Shaping an antibody interface with YhbY

An arginine at the end of a helix sits at the heart of this site on YhbY, a ribosome assembly RNA-binding protein from Gammaproteobacteria. Its long side chain offers a hydrocarbon stem for packing and a charged tip for polar bonds. Around it lie the rest of the helix face and a loop near the C terminus.

The target sequence: MELSERQKRYLRALGHRLQPVVRLGAAGASEAVVQELDRALAHHELLKVKVRAADRRQRDALLARLCEATGAALVLRIGHTALLYRPRPEDPRIKLPPP

The starting binder, an antibody Fv: VH: EVQLVESGGGLVQPGGSLRLSCAASGFTIGDYFIHWVRQAPGKGLEWVASIQHDYDVTYYADSVKGRFTISADTSKNTAYLQMNSLRAEDTAVYYCARDAKYVGIGPVMDYWGQGTLVTVSS VL: DIQMTQSPSSLSASVGDRVTITCRASQSISDDLAWYQQKPGKAPKLLIYSASTLQSGVPSRFSGSRSGTDFTLTISSLQPEDFATYYCQQSYRTSATFGEGTKVEIK

Predicted complex (target, then binder):
């Protein structure tokens, strides 16, 4: 999904108050990891993940694959932490500002 | 050690303006959402506005949109509520409160000031 | 747009009584509910967040629970210092909504 810079800044502010709820590691983008992330996104809409990867390239590749598999948007990436967003299809919990 | 102290309340006529201050100590104001919550005499609590200064994010209750502006000055570790076009129904004790980190996306207010009274009367 | 309906609006109870206050959300809010205590002339104090998690320093006689959109604050054995008004507040949206309050008076 496409988010404006205004919408991303809004989501980053909300994300500032969150702790990671999913930790990603050696399993990579396995089916089990995708399912866990999908359930977490359905419950939270906006969440932090902690990514254990050997380097930035591996981290970024893992995040890209997980976002593609779950339909989530990558809102923020700092160090080993990423902020992911996927709204509920009807009556989203988070009401985004206009683009 | 965490403390919030409101000031700037007083008596003002309808249509007038007033600026409230919320001086914070024991934490850095830009690291948290700061909320204003008001309570009319003998009534319940009503959320008014929120700010996360470092992300340049503000929210307002519908009842105050366009009239009130929340802001912060990190060099003074202080949040502000500028109230314009005041009405009788804005009469209340105004509290500032700190948001609890790591609870969720919605406000949860773990520390409150003692409040400052605003009376809007002719 | 989420309305929080508290009941009762007031109650009187004796020291040692079990007190139950309820709060109903107009839609699902998950566990995103906080309870506050406010004593006369004082600021509110956070008691419970996330429906059932006790804030640090709050006595264990306070507890919270959820059943669907119905939330309950329970004081297992009322103490004289529990004379106060109690508010629920949804924390599901970025805009807060409070219940109208429940005044607890000690006989």
């Amino acid at each position: 999904m496409e988010l404006s810079e205004r919408q991303k800044r809004y989501l980053r502010a909300l994300g500032h108050r969150l702790q990671p709820v999913v930790r990603l590691g050696a399993a990579g983008a396995s089916e089990a990891v995708v399912q866990e992330l999908d359930r977490a996104l359905a419950h939270h809409e906006l969440l932090k993940v902690k990514v254990r990867a050997a380097d930035r390239r591996q981290r970024d590749a893992l995040l890209a694959r997980l976002c593609e598999a779950t339909g989530a948007a990558l809102v923020l990436r700092i160090g080993h932490t990423a902020l992911l967003y996927r709204p509920r299809p009807e009556d989203p919990r988070i009401k985004l500002p206009p683009p | 050690e965490v403390q919030l102290v409101e000031s700037g309340g007083g008596l003002v006529q309808p249509g007038g303006s007033l600026r409230l201050s919320c001086a914070a100590s024991g934490f850095t104001i830009g690291d948290y959402f700061i909320h204003w919550v008001r309570q009319a005499p003998g009534k319940g609590l009503e959320w008014v506005a929120s700010i996360q200064h470092d992300y340049d994010v503000t929210y307002y209750a519908d009842s105050v949109k366009g009239r009130f502006t929340i802001s912060a000055d990190t060099s003074k570790n202080t949040a502000y509520l500028q109230m314009n076009s005041l009405r009788a129904e804005d009469t209340a004790v105004y509290y500032c409160a700190r948001d609890a980190k790591y609870v969720g996306i919605g406000p949860v207010m773990d520390y409150w000031g003692q409040g400052t009274l605003v009376t809007v009367s002719s | 747009d989420i309305q929080m309906t508290q009941s009762p609006s007031s109650l009187s109870a004796s020291v040692g009584d079990r007190v139950t206050i309820t709060c109903r959300a107009s839609q699902s809010i998950s566990d995103d509910l906080a309870w506050y205590q406010q004593k006369p002339g004082k600021a509110p104090k956070l008691l419970i967040y996330s429906a059932s998690t006790l804030q640090s320093g709050v006595p264990s006689r306070f507890s919270g629970s959820r059943s669907g959109t119905d939330f309950t604050l329970t004081i297992s054995s009322l103490q004289p210092e529990d004379f106060a008004t109690y508010y629920c507040q949804q924390s599901y949206r970025t805009s807060a909504t409070f219940g109208e309050g429940t005044k607890v008076e000690i006989k």

Binder residues are called heavy or light, and each chain is numbered sequentially. All structures here are models, and every effect on binding comes from a computed score rather than an experiment.

The arginine, target R17, forms a salt bridge with heavy D99 and lies against heavy F33 and Y102. The heavy chain covers most of the helix, while the light chain meets the loop around target R93. Each mutant is compared with its parent, the best design up to that point.

The first mutation, light D32W, replaces a CDR-L1 aspartate that forms a salt bridge with target R93. The mutant scores far below the parent and cannot be placed reliably on the target. A bulky, neutral indole is probably a poor substitute for the charge pair.

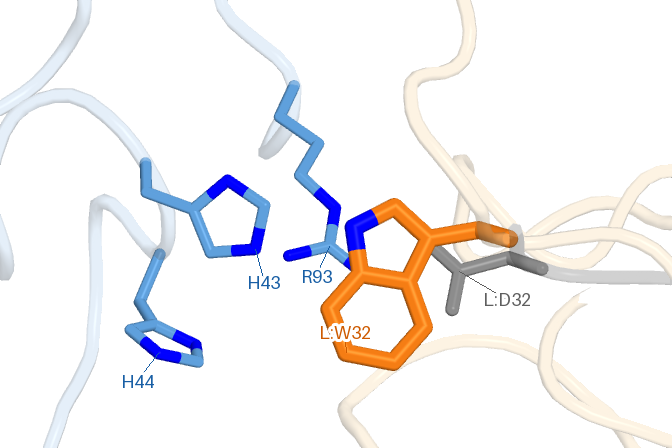
Light D32W near target H43, H44 and R93, with the old side chain gray, the new one orange and target residues blue. Each close-up shows one of several predicted models, with close polar atoms joined by dashes; only those that persist from model to model count as bonds in the text.

Light D32Q alters the same salt bridge and comes with heavy P107D, at a CDR-H3 proline that grazes target R17. This pair also scores far below the parent, with no dependable model of the complex. Loss of the negative charge would explain both results at light 32, although removing the proline may also disturb CDR-H3.

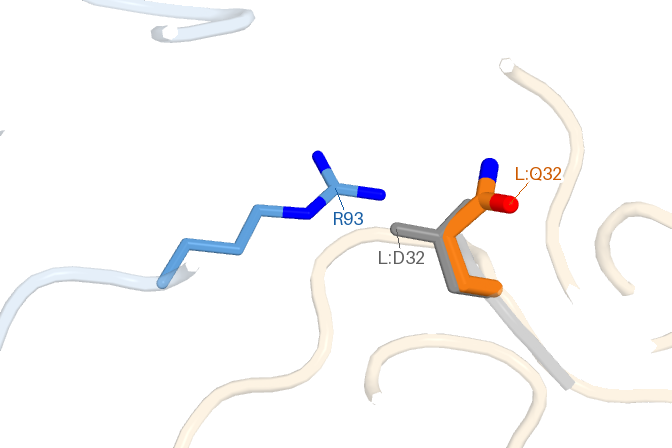
Light D32Q beside target R93, overlaid on the parent's pose.

Heavy I105S changes a CDR-H3 isoleucine that nestles against target L18, R93 and I94 while its backbone hydrogen-bonds to R17. The score falls far below the parent's, and the binding mode is uncertain. Serine is likely too small and polar for this greasy patch.

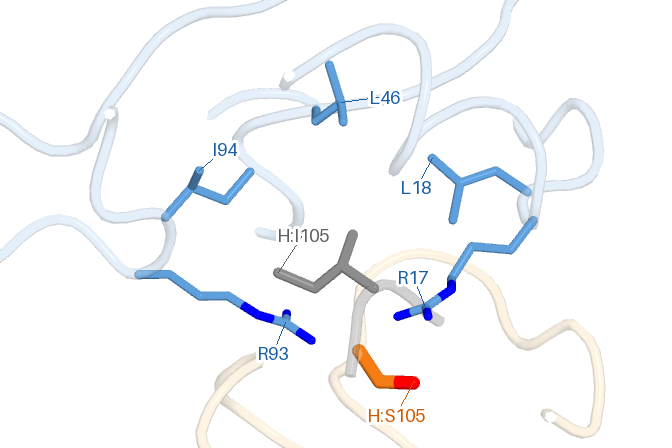
Heavy I105S among target R17, L18, L46, R93 and I94, overlaid on the parent's pose.

Heavy Y102D and light R93G come together. The CDR-H3 tyrosine lies along target R17, L18 and Q19, pairing its backbone with that of R17. The CDR-L3 arginine forms a salt bridge with target D91 and bonds to the backbone of target P92 and R93, though it sits near the like charge of K95. The mutant scores below the parent. Its contacts cannot be read with confidence, and neither mutation can be singled out.

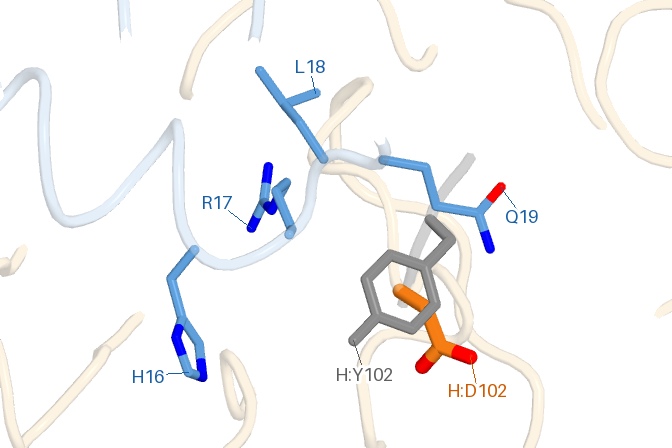
Heavy Y102D beside target H16 through Q19, overlaid on the parent's pose.

Heavy K101Q and G104D alter CDR-H3 residues that only brush the target, the lysine at H16 and R17 and the glycine at R17 and L18. Together they score far below the parent and leave the pose unresolved. Such light contacts do not explain the drop, which may reflect a change in loop shape.

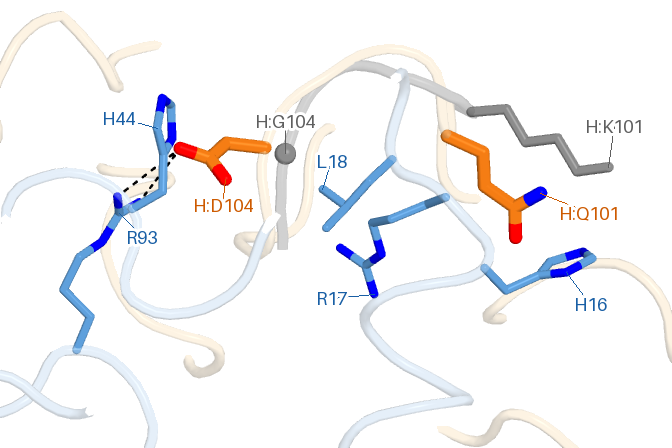
Heavy K101Q and G104D with target H16, R17, L18, H44 and R93.

Heavy Y102T exchanges the ring lying along target R17, L18 and Q19 for a short, branched side chain. It scores far below the parent, and no reliable complex emerges. Threonine presumably cannot cover the same surface.

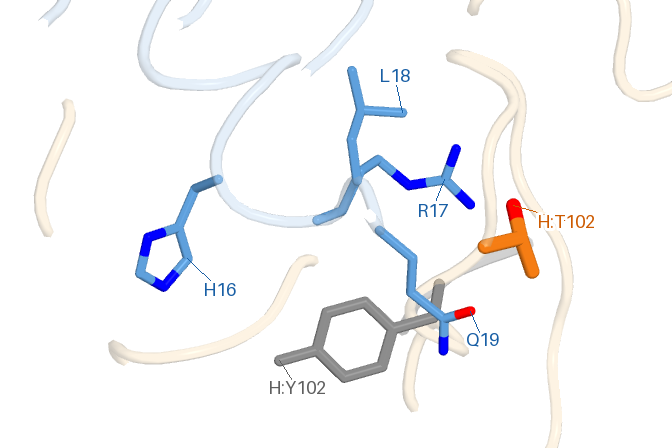
Heavy Y102T beside target H16, R17, L18 and Q19.

Light T94Q replaces a CDR-L3 threonine that hydrogen-bonds to target Y10 and touches L14. This mutant scores above the parent and takes its place. Glutamine keeps the contact with target L14 and trades the bond to Y10 for one to R17. Its extra reach seems to let the light chain help hold the central arginine.

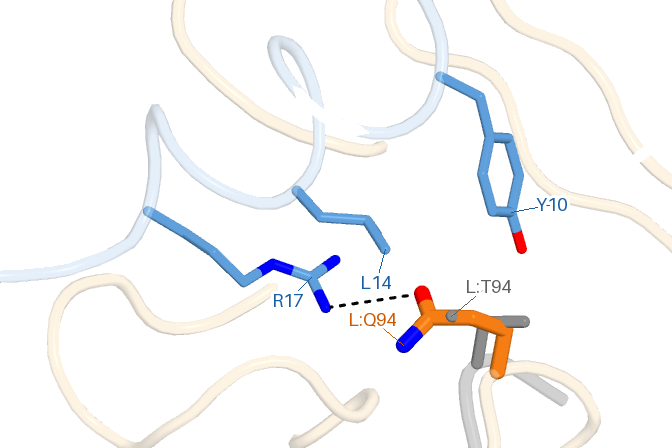
Light T94Q with target Y10, L14 and R17.

Heavy G104W puts a large ring where glycine skims target R17 and L18. The result scores below the new parent. Tryptophan rests against target H44 and R93, and heavy K101 and I105 gain packing too. However, target R17 loses its salt bridge to heavy D99, its contact with heavy F33 and its bond to the heavy I105 backbone. The added surface apparently does not repay that disruption.

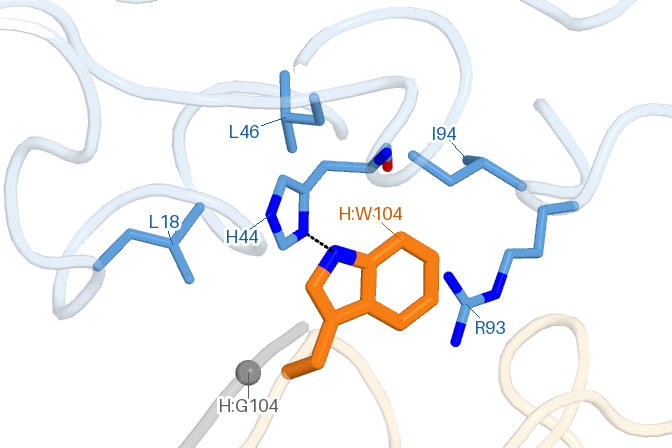
Heavy G104W among target L18, H44, L46, R93 and I94.

Heavy Y102D, now on its own, removes the ring that covers target R17, L18 and Q19. It scores far below the parent. Aspartate keeps the backbone pairing with target R17 and touches and hydrogen-bonds to Q19, but no longer packs against R17 or L18. Heavy F33 and I105 also lose their contacts with target R17. As with threonine, the missing aromatic surface is the likely cause, even though a negative charge might seem to suit an arginine's neighborhood.

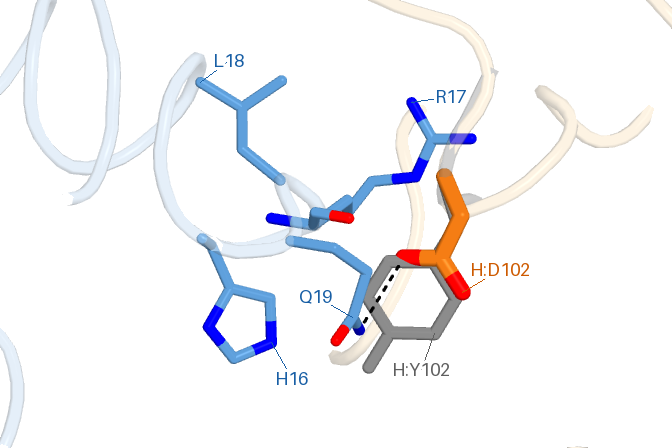
Heavy Y102D with target H16, R17, L18 and Q19.

Heavy Q52P changes a CDR-H2 glutamine in marginal contact with target A13 and H16. The mutant scores far below the parent. Proline hardly reaches target A13, but its neighbors rearrange: heavy H53 meets target A13 and H16, and heavy D56 pairs with target R9, while heavy Y55 loses its packing against target R12 and A13 and its bond to H16. Proline's constrained backbone probably reshapes the loop at the tyrosine's expense.

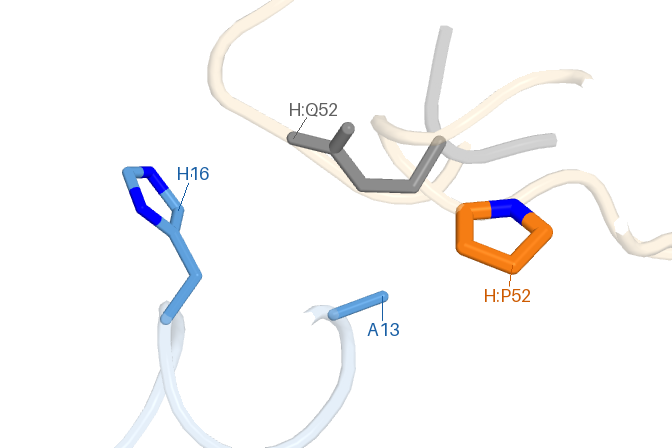
Heavy Q52P near target A13 and H16.

Heavy Y55L replaces that CDR-H2 tyrosine, which in the parent spans target R12, A13 and H16 and hydrogen-bonds to the histidine. Leucine scores far below it, without a trustworthy pose. Hydrophobic character alone appears insufficient here.

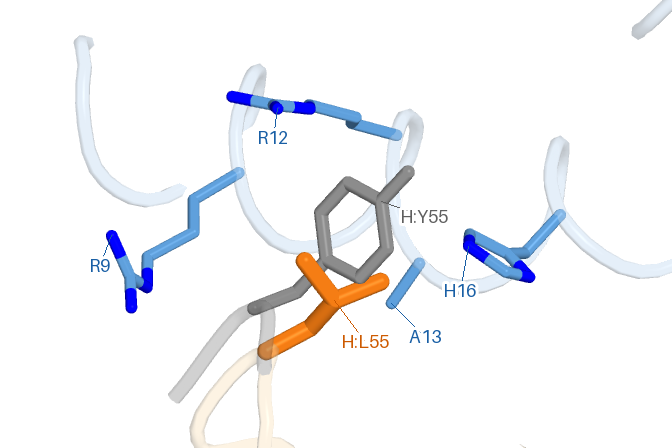
Heavy Y55L with target R9, R12, A13 and H16.

Heavy I105N puts an amide in place of the isoleucine touching target L18, R93 and I94. The mutant scores below the parent. Asparagine retains the backbone bond to target R17 and the contact with R93, and adds a bond to the backbone of H44, but lets go of L18 and I94. Together with the serine result, this suggests that the position needs nonpolar bulk.

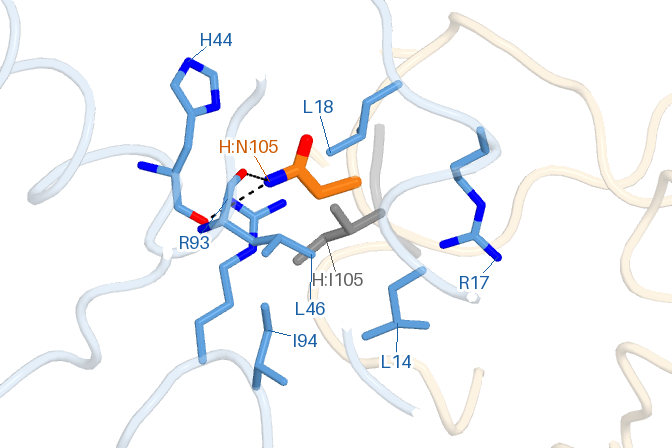
Heavy I105N among target R17, L18, H44, R93 and I94.

Heavy Y55R substitutes a flexible, positive side chain for the ring against target R12, A13 and H16. Its score lands far below the parent's, and its placement is uncertain. Repulsion from target R9 and R12 may contribute, but loss of the phenol ring would account for both this result and that of leucine.

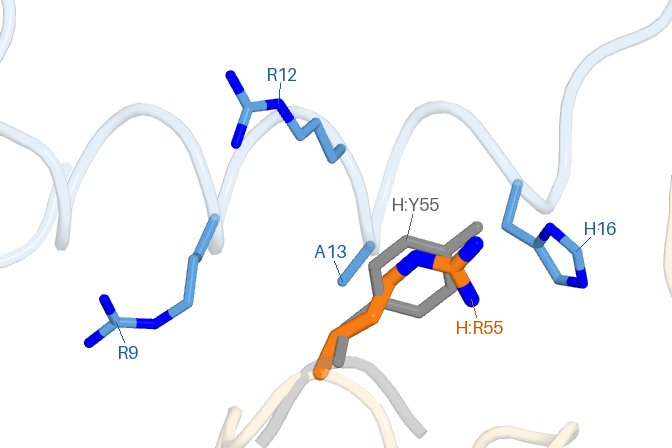
Heavy Y55R with target R9, R12, A13 and H16.

Light Y92S shortens a CDR-L3 tyrosine that hydrogen-bonds to target R88 and holds target R93 through packing and a backbone bond. This mutant scores far below the parent and yields no convincing complex. Serine keeps a hydroxyl but probably lacks the reach and surface to engage these arginines.

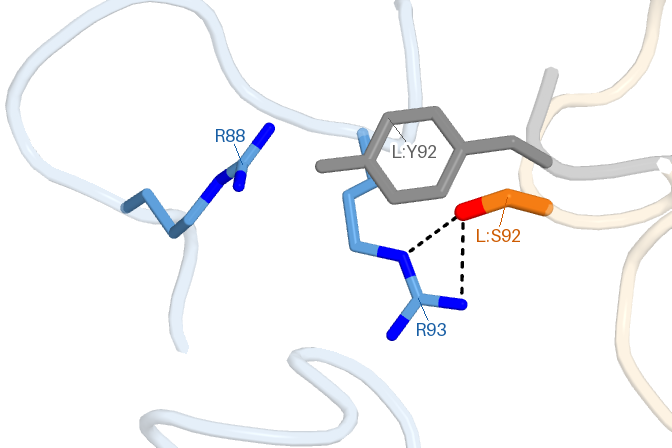
Light Y92S near target R88 and R93.

Heavy M109L changes a CDR-H3 residue with no stable contact to the target. It scores above the parent and is carried forward with light T94Q. Leucine also stays off the target, yet elsewhere the heavy D31 side chain bonds to target H16, heavy D56 pairs with target R9, and the heavy G104 backbone bonds to target R17. The effect seems indirect, perhaps arising from packing at the base of the loop.

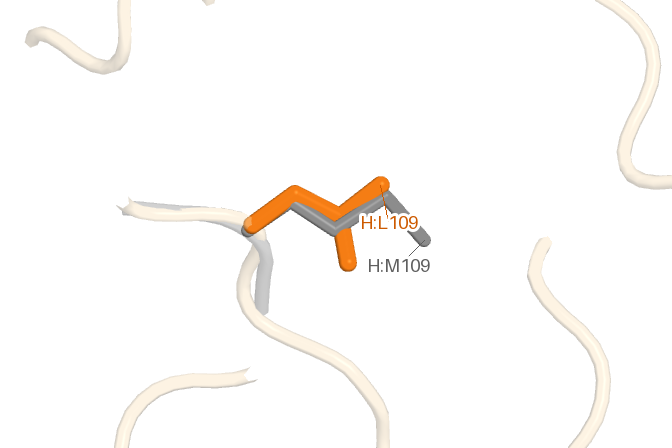
Heavy M109L, with no target residue close enough to show.

Heavy D31G removes the CDR-H1 side chain that now bonds to target H16, while light Y92L replaces the tyrosine engaging target R88 and R93. The combination scores far below the parent, and its pose is unclear. Both mutations remove hydrogen-bonding groups, so either or both could be responsible.

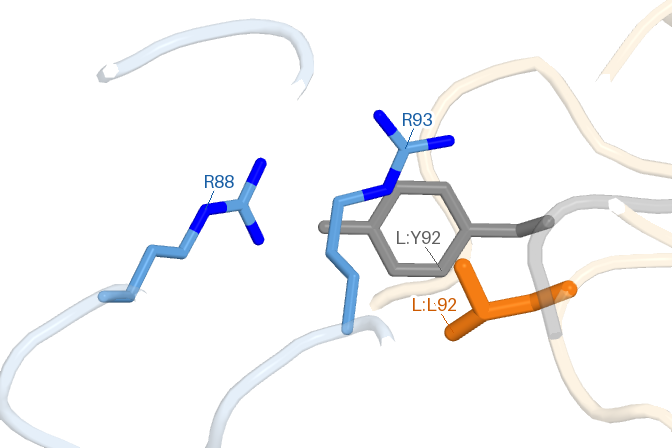
Light Y92L near target R88 and R93.

Heavy Q52M, at a glutamine that rests on target A13 in this parent, is paired with light A96L, at a CDR-L3 alanine without lasting target contact. The mutant scores above the parent, and both mutations are kept. Methionine lies against target A13 and H16, while the leucine makes no persistent contact. Hydrogen bonds appear from heavy K101 to target H16 and from the light S91 backbone to target R93, and that from light Q94 to target R17 is regained. The parent's links from heavy D56 and G104 are lost. Methionine may suit the helix face by adding nonpolar surface without proline's constraint, but its share cannot be separated from the leucine's.

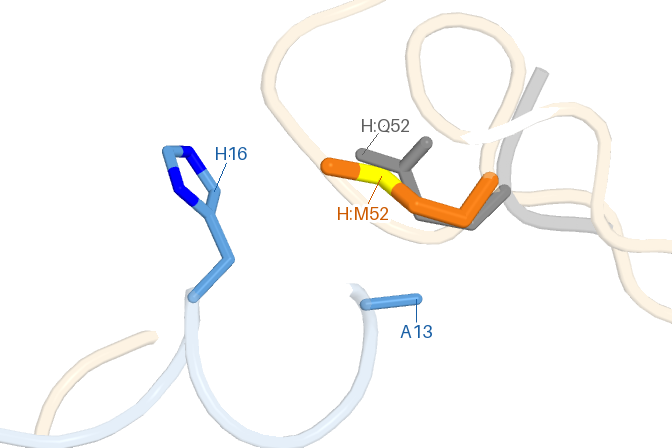
Heavy Q52M beside target A13 and H16.

This mutant is the best design overall. Carrying heavy Q52M and M109L with light T94Q and A96L, it scores far above the starting design, and its interface is predicted with confidence.

The final sequence: VH: EVQLVESGGGLVQPGGSLRLSCAASGFTIGDYFIHWVRQAPGKGLEWVASIMHDYDVTYYADSVKGRFTISADTSKNTAYLQMNSLRAEDTAVYYCARDAKYVGIGPVLDYWGQGTLVTVSS VL: DIQMTQSPSSLSASVGDRVTITCRASQSISDDLAWYQQKPGKAPKLLIYSASTLQSGVPSRFSGSRSGTDFTLTISSLQPEDFATYYCQQSYRQSLTFGEGTKVEIK

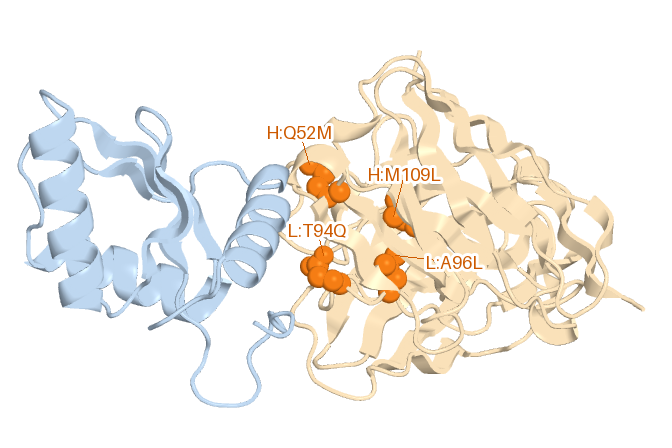
The final complex, with the target pale blue, the binder pale orange and side chains that differ from the start as orange spheres.

The predictions favor a binder that surrounds target R17, with an acid at heavy 99, aromatic rings at heavy 33 and 102, backbone bonds from CDR-H3 and a glutamine reaching in from light 94. They favor tyrosine at heavy 55 against the helix and a nonpolar side chain such as isoleucine at heavy 105 against target L18 and I94. At target R93, they prefer aspartate at light 32 and tyrosine at light 92. Around this core, leucine at heavy 109 helps, as does methionine at heavy 52 combined with leucine at light 96.

Predicted binding suffers when the tyrosines at heavy 55, heavy 102 or light 92 are replaced, when heavy 105 turns polar or light 32 loses its acid, and when proline enters heavy 52 or bulk enters heavy 104. New contacts are unlikely to pay if they cost those already holding the helix and its central arginine.